Interviewer: The target is a DUF6950 domain-containing protein from Labrys: MTRLEGWESALFEALAPHMAAPFAWGASDCFLMAMDAMRAVTGEDPYGEHRGRYKTAAGAMKRIRGKGFRDLEGAMDAICERVIPSLARRGDIVSLMADDGIALGVVVGDGILCKAPAGIQINPLWTALHAWRVG

The starting nanobody, numbered sequentially along its chain, is: EVQLVESGGGTVQPGGSLRLSCEVSGTFFRAFLMGWDRQAPGKQRELVATILSDGTTYYADSVKGRFAISRDKDKNTVYLEMNNLKPEDTAVYYCDVFALHSTNYVLSRSWGQGTQVTVSS

Designer: Every structure here is computed rather than measured, as is every verdict on whether binding rises, falls or holds.

Interviewer: What does S108K do? The binder's S108, in CDR3, only grazes target I122.

Designer: It is predicted to be tolerated. The lysine just brushes target D110, apparently too lightly for the opposite charges to matter. The starting design remains the reference.

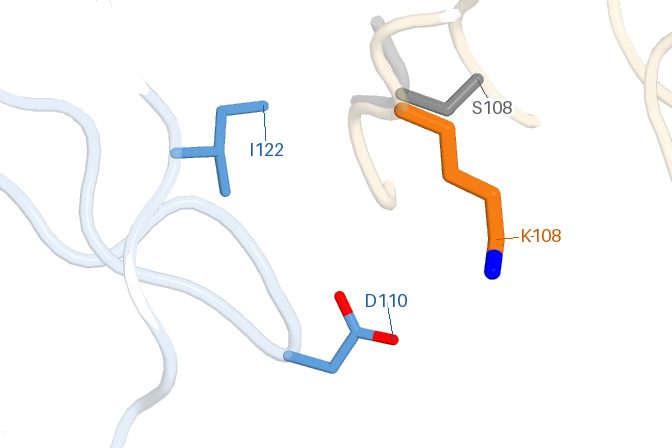
Binder mutation S108K beside target D110 and I122, with the old side chain gray, the new one orange and target residues blue. Here and below, any dashes link polar atoms that lie close in one sampled model; some don't hold up in repeat predictions, and the text doesn't count them.

Interviewer: And F32Q+S108T? F32 in CDR1 rests against target F12, A16 and M19, while S108 has that faint contact with target I122.

Designer: The modelled interaction gets weaker, so the reference stands. The mutant cannot be placed reliably on the target. Polar glutamine may suit that hydrophobic helix face poorly, though the two mutations cannot be separated.

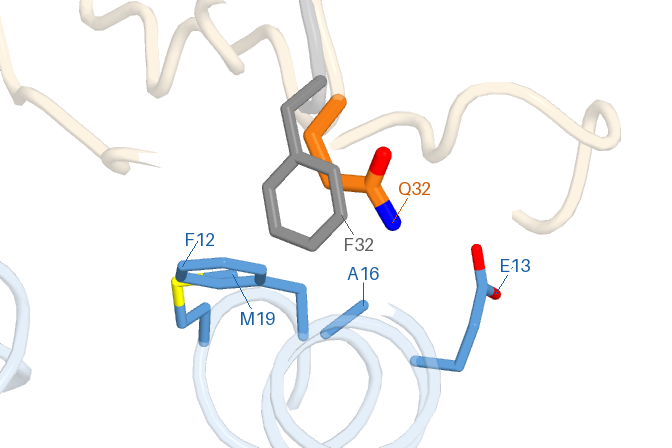
Binder mutation F32Q with target F12, E13, A16 and M19.

Interviewer: What about F98D+Y105N in CDR3? F98 sits against target M19, I120 and I122, and Y105 against target E8, S9, F12 and R90.

Designer: This is predicted to diminish binding sharply, and neither mutation stays. No dependable binding arrangement emerges. Both rings give way to small polar groups, and burying aspartate's charge among nonpolar side chains would probably be costly.

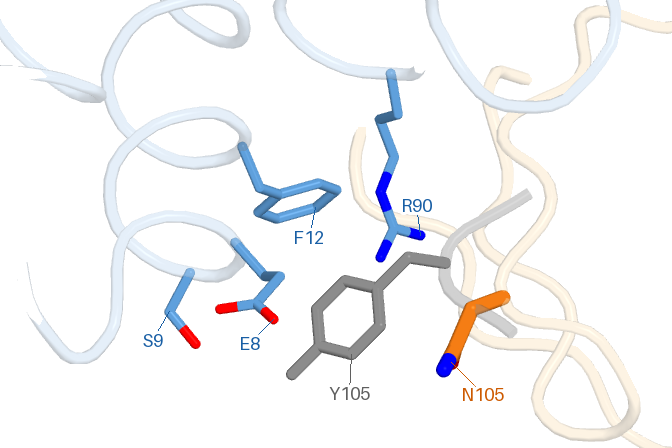
Binder mutation Y105N with target E8, S9, F12 and R90.

Interviewer: R109 in CDR3 hydrogen-bonds to the backbone of target I120. How does R109M fare?

Designer: It comes out far behind in the prediction and is dropped. Its position on the target is uncertain, but methionine's side chain cannot donate a hydrogen bond, so it probably forfeits an anchor to that strand.

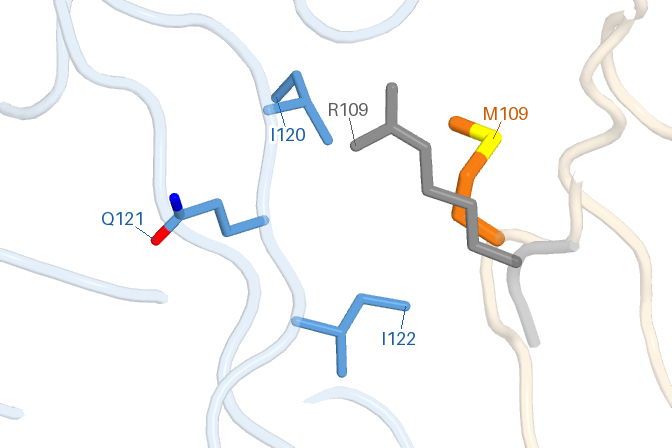
Binder mutation R109M, overlaid on the reference pose, with target I120, Q121 and I122.

Interviewer: In CDR2, L52 contacts target A16 and A20, and Y58 contacts target A20 and A21. What happens with L52G+Y58W?

Designer: The pair is predicted to be damaging, leaving the reference unchanged. There is no trustworthy pose to inspect. Glycine removes a side chain and loosens the backbone, while tryptophan adds bulk, and either could spoil the fit against those alanines.

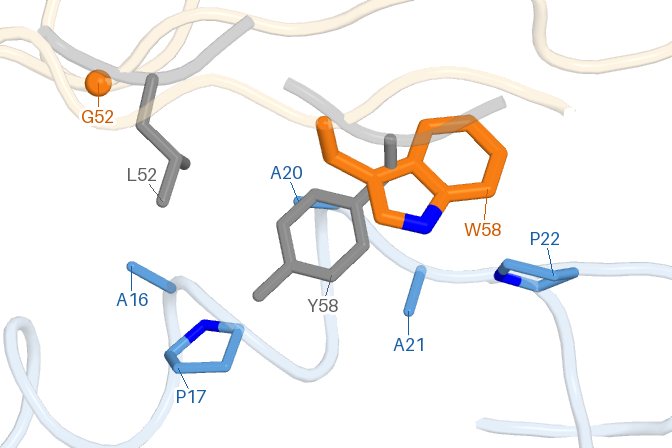
Binder mutations L52G+Y58W with target A16, P17, A20, A21 and P22.

Interviewer: How about L33V+L52T? L33 in CDR1 lies against target M19 and A20, and L52 against target A16 and A20.

Designer: That is predicted to boost binding, and it becomes the reference. V33 keeps the old contacts and adds target A16, while T52 retains only A16. Binder V106 also meets target D110. Shorter, branched side chains may let the helix settle closer, although neither mutation can be credited alone.

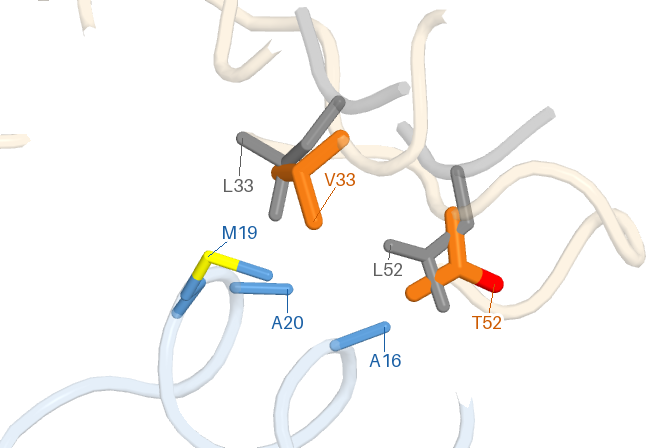
Binder mutations L33V+L52T with target A16, M19 and A20.

Interviewer: Take F32P+Y105I. F32 still covers target F12, A16 and M19, but Y105 now only skims target F12, R90 and V108.

Designer: Predicted binding is essentially unchanged, so the reference stays. P32 holds on to target M19 alone, whereas I105 sits more firmly against target F12 and R90. A loss at one site may offset a gain at the other.

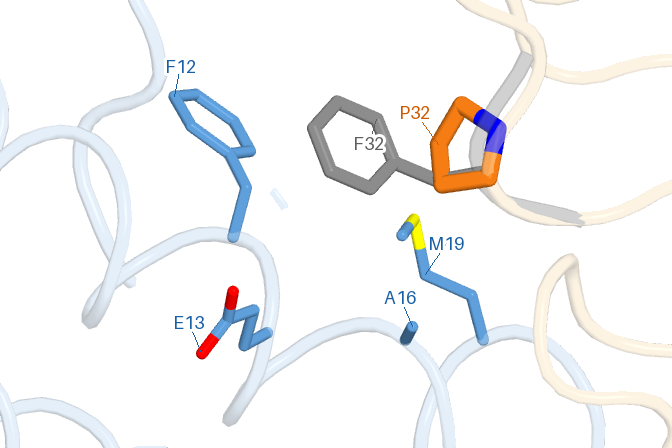
Binder mutation F32P with target F12, E13, A16 and M19.

Interviewer: What of Y58F+F98W+R109K? In the reference, Y58 contacts target A20, A21 and P22, F98 contacts target M19 and I120, and R109 bonds to the target's I120 backbone.

Designer: The modelled interaction gets much weaker, and the mutant is set aside. F58 keeps the same partners and W98 even adds target I122, but K109 makes no lasting contact. The lost hydrogen bond is a plausible cause, as with R109M, and positive charge alone seems insufficient. Tryptophan's bulk could also contribute.

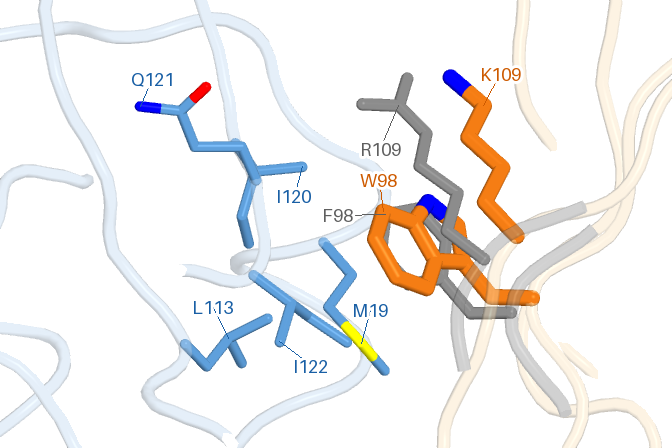
Binder mutations F98W+R109K with target M19, L113, I120, Q121 and I122.

Interviewer: And T52Y+Y105Q? T52 touches target A16, and Y105 lies loosely by target F12, R90 and V108.

Designer: These are predicted to be severely damaging, so both are discarded. The binder's placement is unresolved. Tyrosine might crowd the helix where threonine fits, or glutamine might offer too little nonpolar surface.

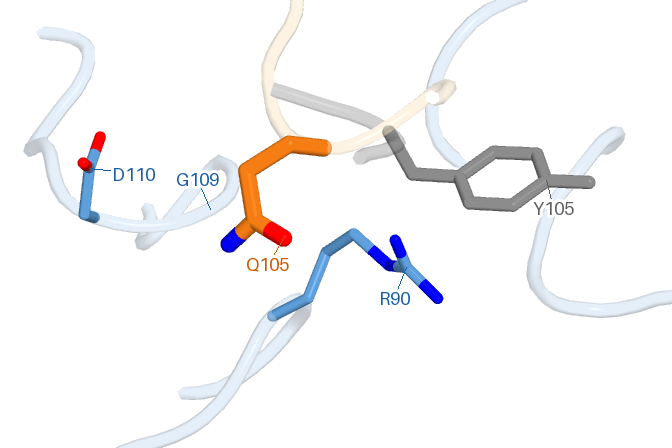
Binder mutation Y105Q, overlaid on the reference pose, with target R90, G109 and D110.

Interviewer: T50 in CDR2 rests on target A20 and hydrogen-bonds to its backbone. What does T50V do?

Designer: It is predicted to diminish binding, so threonine stays. Valine still touches target A20, but the hydrogen bond disappears, as do binder V33's contact with A20 and binder V106's with target D110. Since valine has nearly the same shape, the hydroxyl is probably what matters.

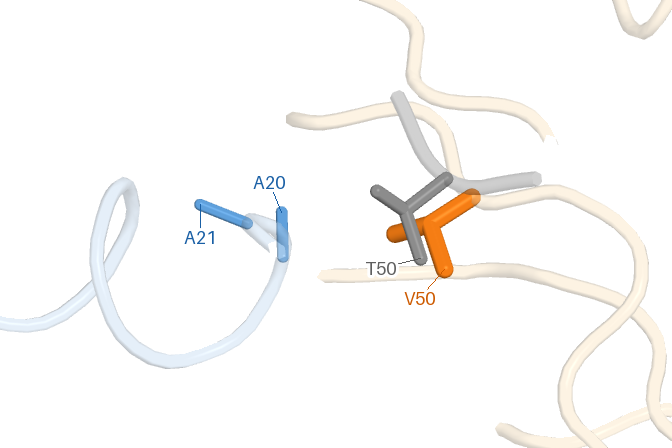
Binder mutation T50V with target A20 and A21.

Interviewer: How does Y105F+V106L+R109F turn out? Y105 grazes target F12, R90 and V108, V106 meets target D110, and R109 bonds to the target's I120 backbone.

Designer: The prediction puts it far behind the reference, with no credible pose, and it is not kept. Losing arginine's hydrogen bond could be enough to explain that, so little can be learned about the other two mutations.

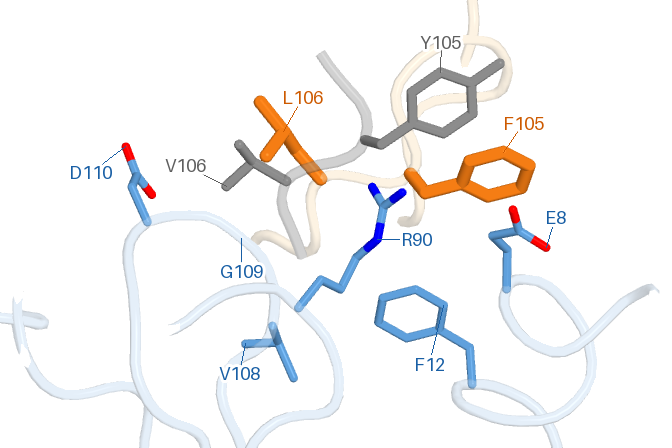
Binder mutations Y105F+V106L, overlaid on the reference pose, with target E8, F12, R90, V108, G109 and D110.

Interviewer: What about N104T? In the reference, this CDR3 asparagine has no consistent contact with the target.

Designer: It is predicted to be advantageous and joins the reference. T104 hydrogen-bonds through its backbone to target R90, as N104 does in the starting design, while binder V106 loses target D110. Because the bond uses the backbone, threonine may help by shaping the loop.

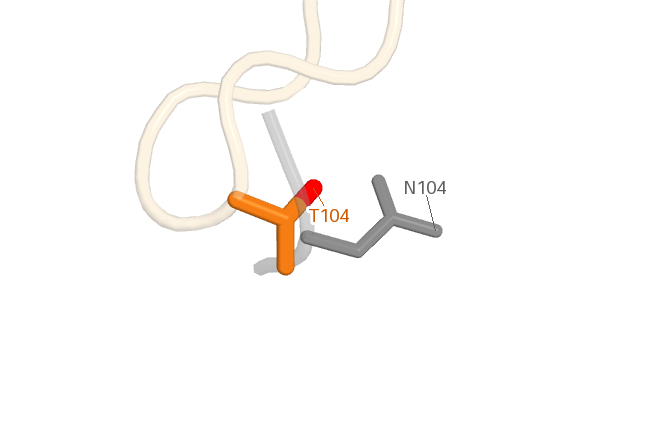
Binder mutation N104T, with no target residue near enough to be drawn.

Interviewer: A99, also in CDR3, has no regular partner on the target either. And A99T?

Designer: It comes out level in the prediction, so alanine stays. Threonine finds no partner, which suggests this position can take a slightly larger side chain without affecting the interface.

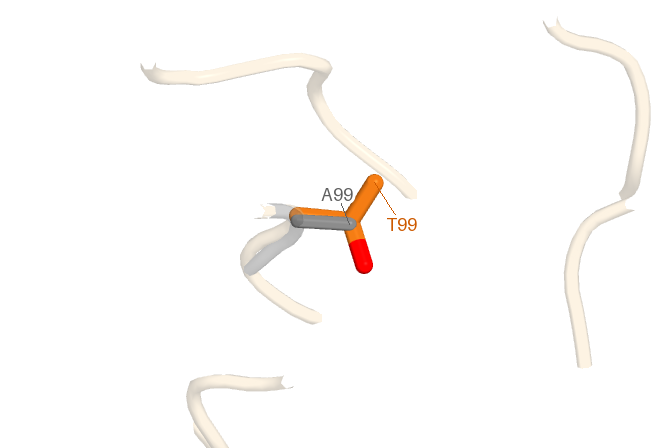
Binder mutation A99T, with no target residue close enough to show.

Interviewer: Consider Y59I+F98D+L107W. Y59 in CDR2 brushes target P22, F98 contacts target M19, I120 and I122, and L107 in CDR3 nestles among target F12, M19, V108 and I122.

Designer: Predicted binding falls steeply, and the reference is retained. The complex is too uncertain to read contacts from. Aspartate again faces a hydrophobic patch, and tryptophan may overfill the space that leucine occupies, but the blame cannot be divided.

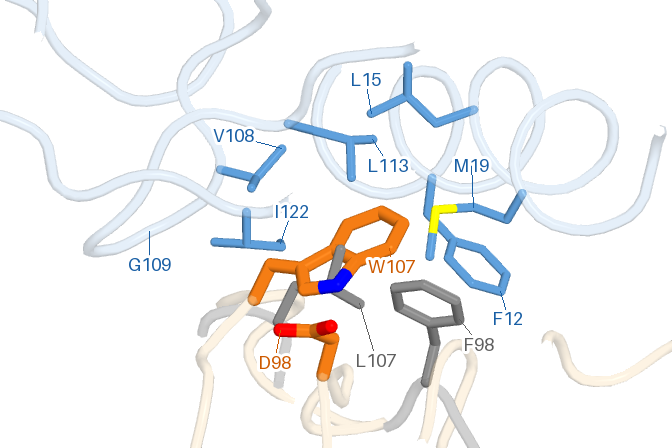
Binder mutations F98D+L107W with target F12, L15, M19, V108, G109, L113 and I122.

Interviewer: What happens with F32L+T56E+Y105L? F32 lies on target F12, A16 and M19, T56 in CDR2 has no stable contact, and Y105 now leans on target R90.

Designer: The modelled interaction gets much stronger, making this the reference. L32 keeps target F12 and M19, and E56 remains without a partner. L105 contacts target E8 and hydrogen-bonds through its backbone to target R90. Leucines may fit here more easily than rigid rings, but no mutation is isolated, and the contacts do not fully explain so large a gain.

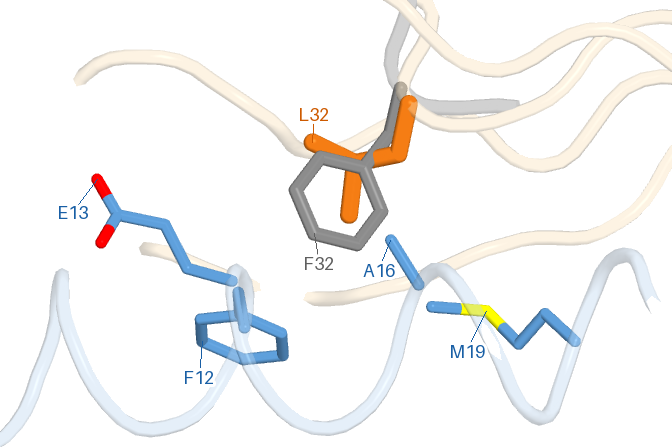
Binder mutation F32L with target F12, E13, A16 and M19.

Interviewer: F98 still sits against target M19, I120 and I122. What does F98Y do?

Designer: It is predicted to be highly damaging, so phenylalanine stays. Y98 keeps target M19 and I120 but loses I122. Binder L107 picks up target L113, and binder L105 loses target E8. The added hydroxyl probably fits badly in this nonpolar site and shifts the loop.

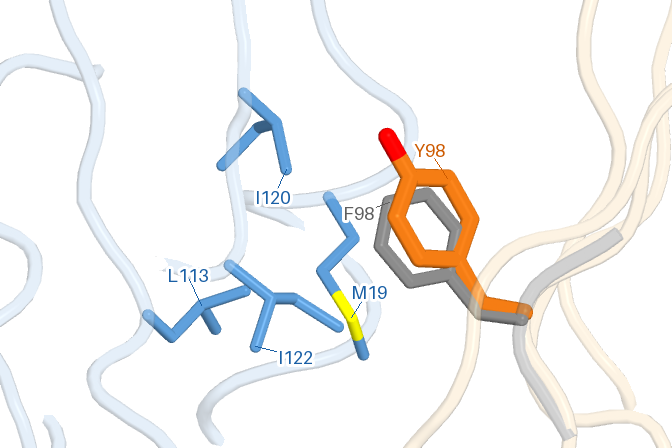
Binder mutation F98Y with target M19, L113, I120 and I122.

Interviewer: And L100I+L105Y+L107I in CDR3? L100 touches target F12, L105 contacts target E8 and bonds to target R90, and L107 lies among target F12, M19, V108 and I122.

Designer: This mutant comes out behind in the prediction, so the leucines remain. I100 keeps target F12, and Y105 contacts target E8, F12 and R90 without the hydrogen bond. I107 holds target M19 and V108, forming a backbone-to-backbone bond with V108, but loses target F12 and I122. Binder L32 gains target A16, and binder V106 gains target G109. These additions apparently fail to repay the losses.

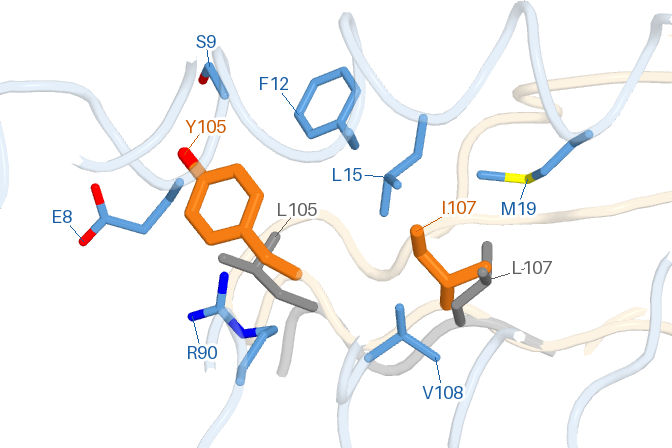
Binder mutations L105Y+L107I with target E8, S9, F12, L15, M19, R90 and V108.

Interviewer: How about F98S, at the ring contacting target M19, I120 and I122?

Designer: Binding is predicted to diminish greatly, and the reference holds. Serine reaches only target M19, probably leaving a gap over the two isoleucines.

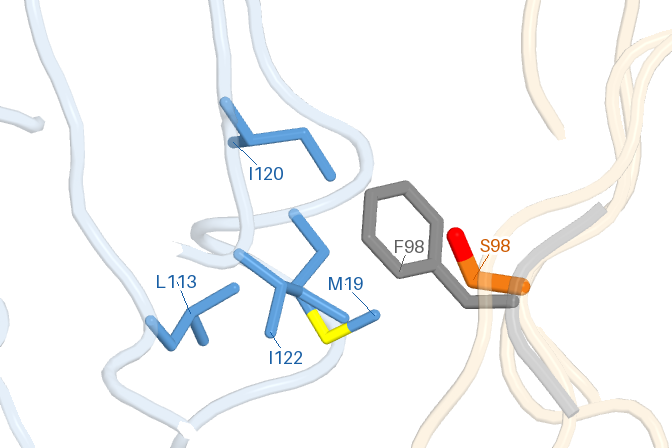
Binder mutation F98S with target M19, L113, I120 and I122.

Interviewer: Which design is best overall?

Designer: The one carrying F32L+L33V+L52T+T56E+N104T+Y105L, which is far ahead of the start in predicted binding and has a confidently modelled interface: EVQLVESGGGTVQPGGSLRLSCEVSGTFFRALVMGWDRQAPGKQRELVATITSDGETYYADSVKGRFAISRDKDKNTVYLEMNNLKPEDTAVYYCDVFALHSTTLVLSRSWGQGTQVTVSS

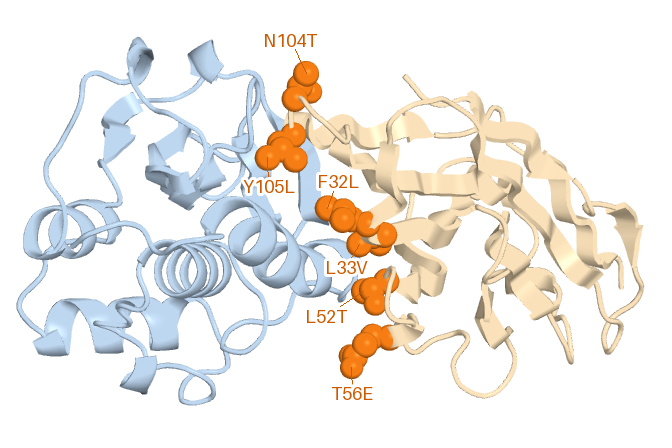
The whole final complex, with the target pale blue, the binder pale orange and side chains that differ from the start as orange spheres.

Interviewer: What does this target want from a binder?

Designer: The predictions favor close hydrophobic packing secured by hydrogen bonds. Binder F98 and L107 cover target M19 and the adjoining strand residues, and binder L100 rests on target F12. Position 98 appears to need phenylalanine, since every mutant with a smaller, larger or more polar residue there falls far behind.

Binder R109 and T50 bond to the target backbone at I120 and A20, so the arginine and the hydroxyl are worth keeping. Binder T104 and L105 engage target R90 through their backbones, and binder Y58 lies over target A20 to P22. Along the target helix, the predictions favor modest side chains, namely binder L32, V33 and T52, although these arrive in combinations.

They argue against putting charge or polar groups into the hydrophobic patch, removing the hydrogen-bond donors, or assuming that more bulk or extra contacts will help.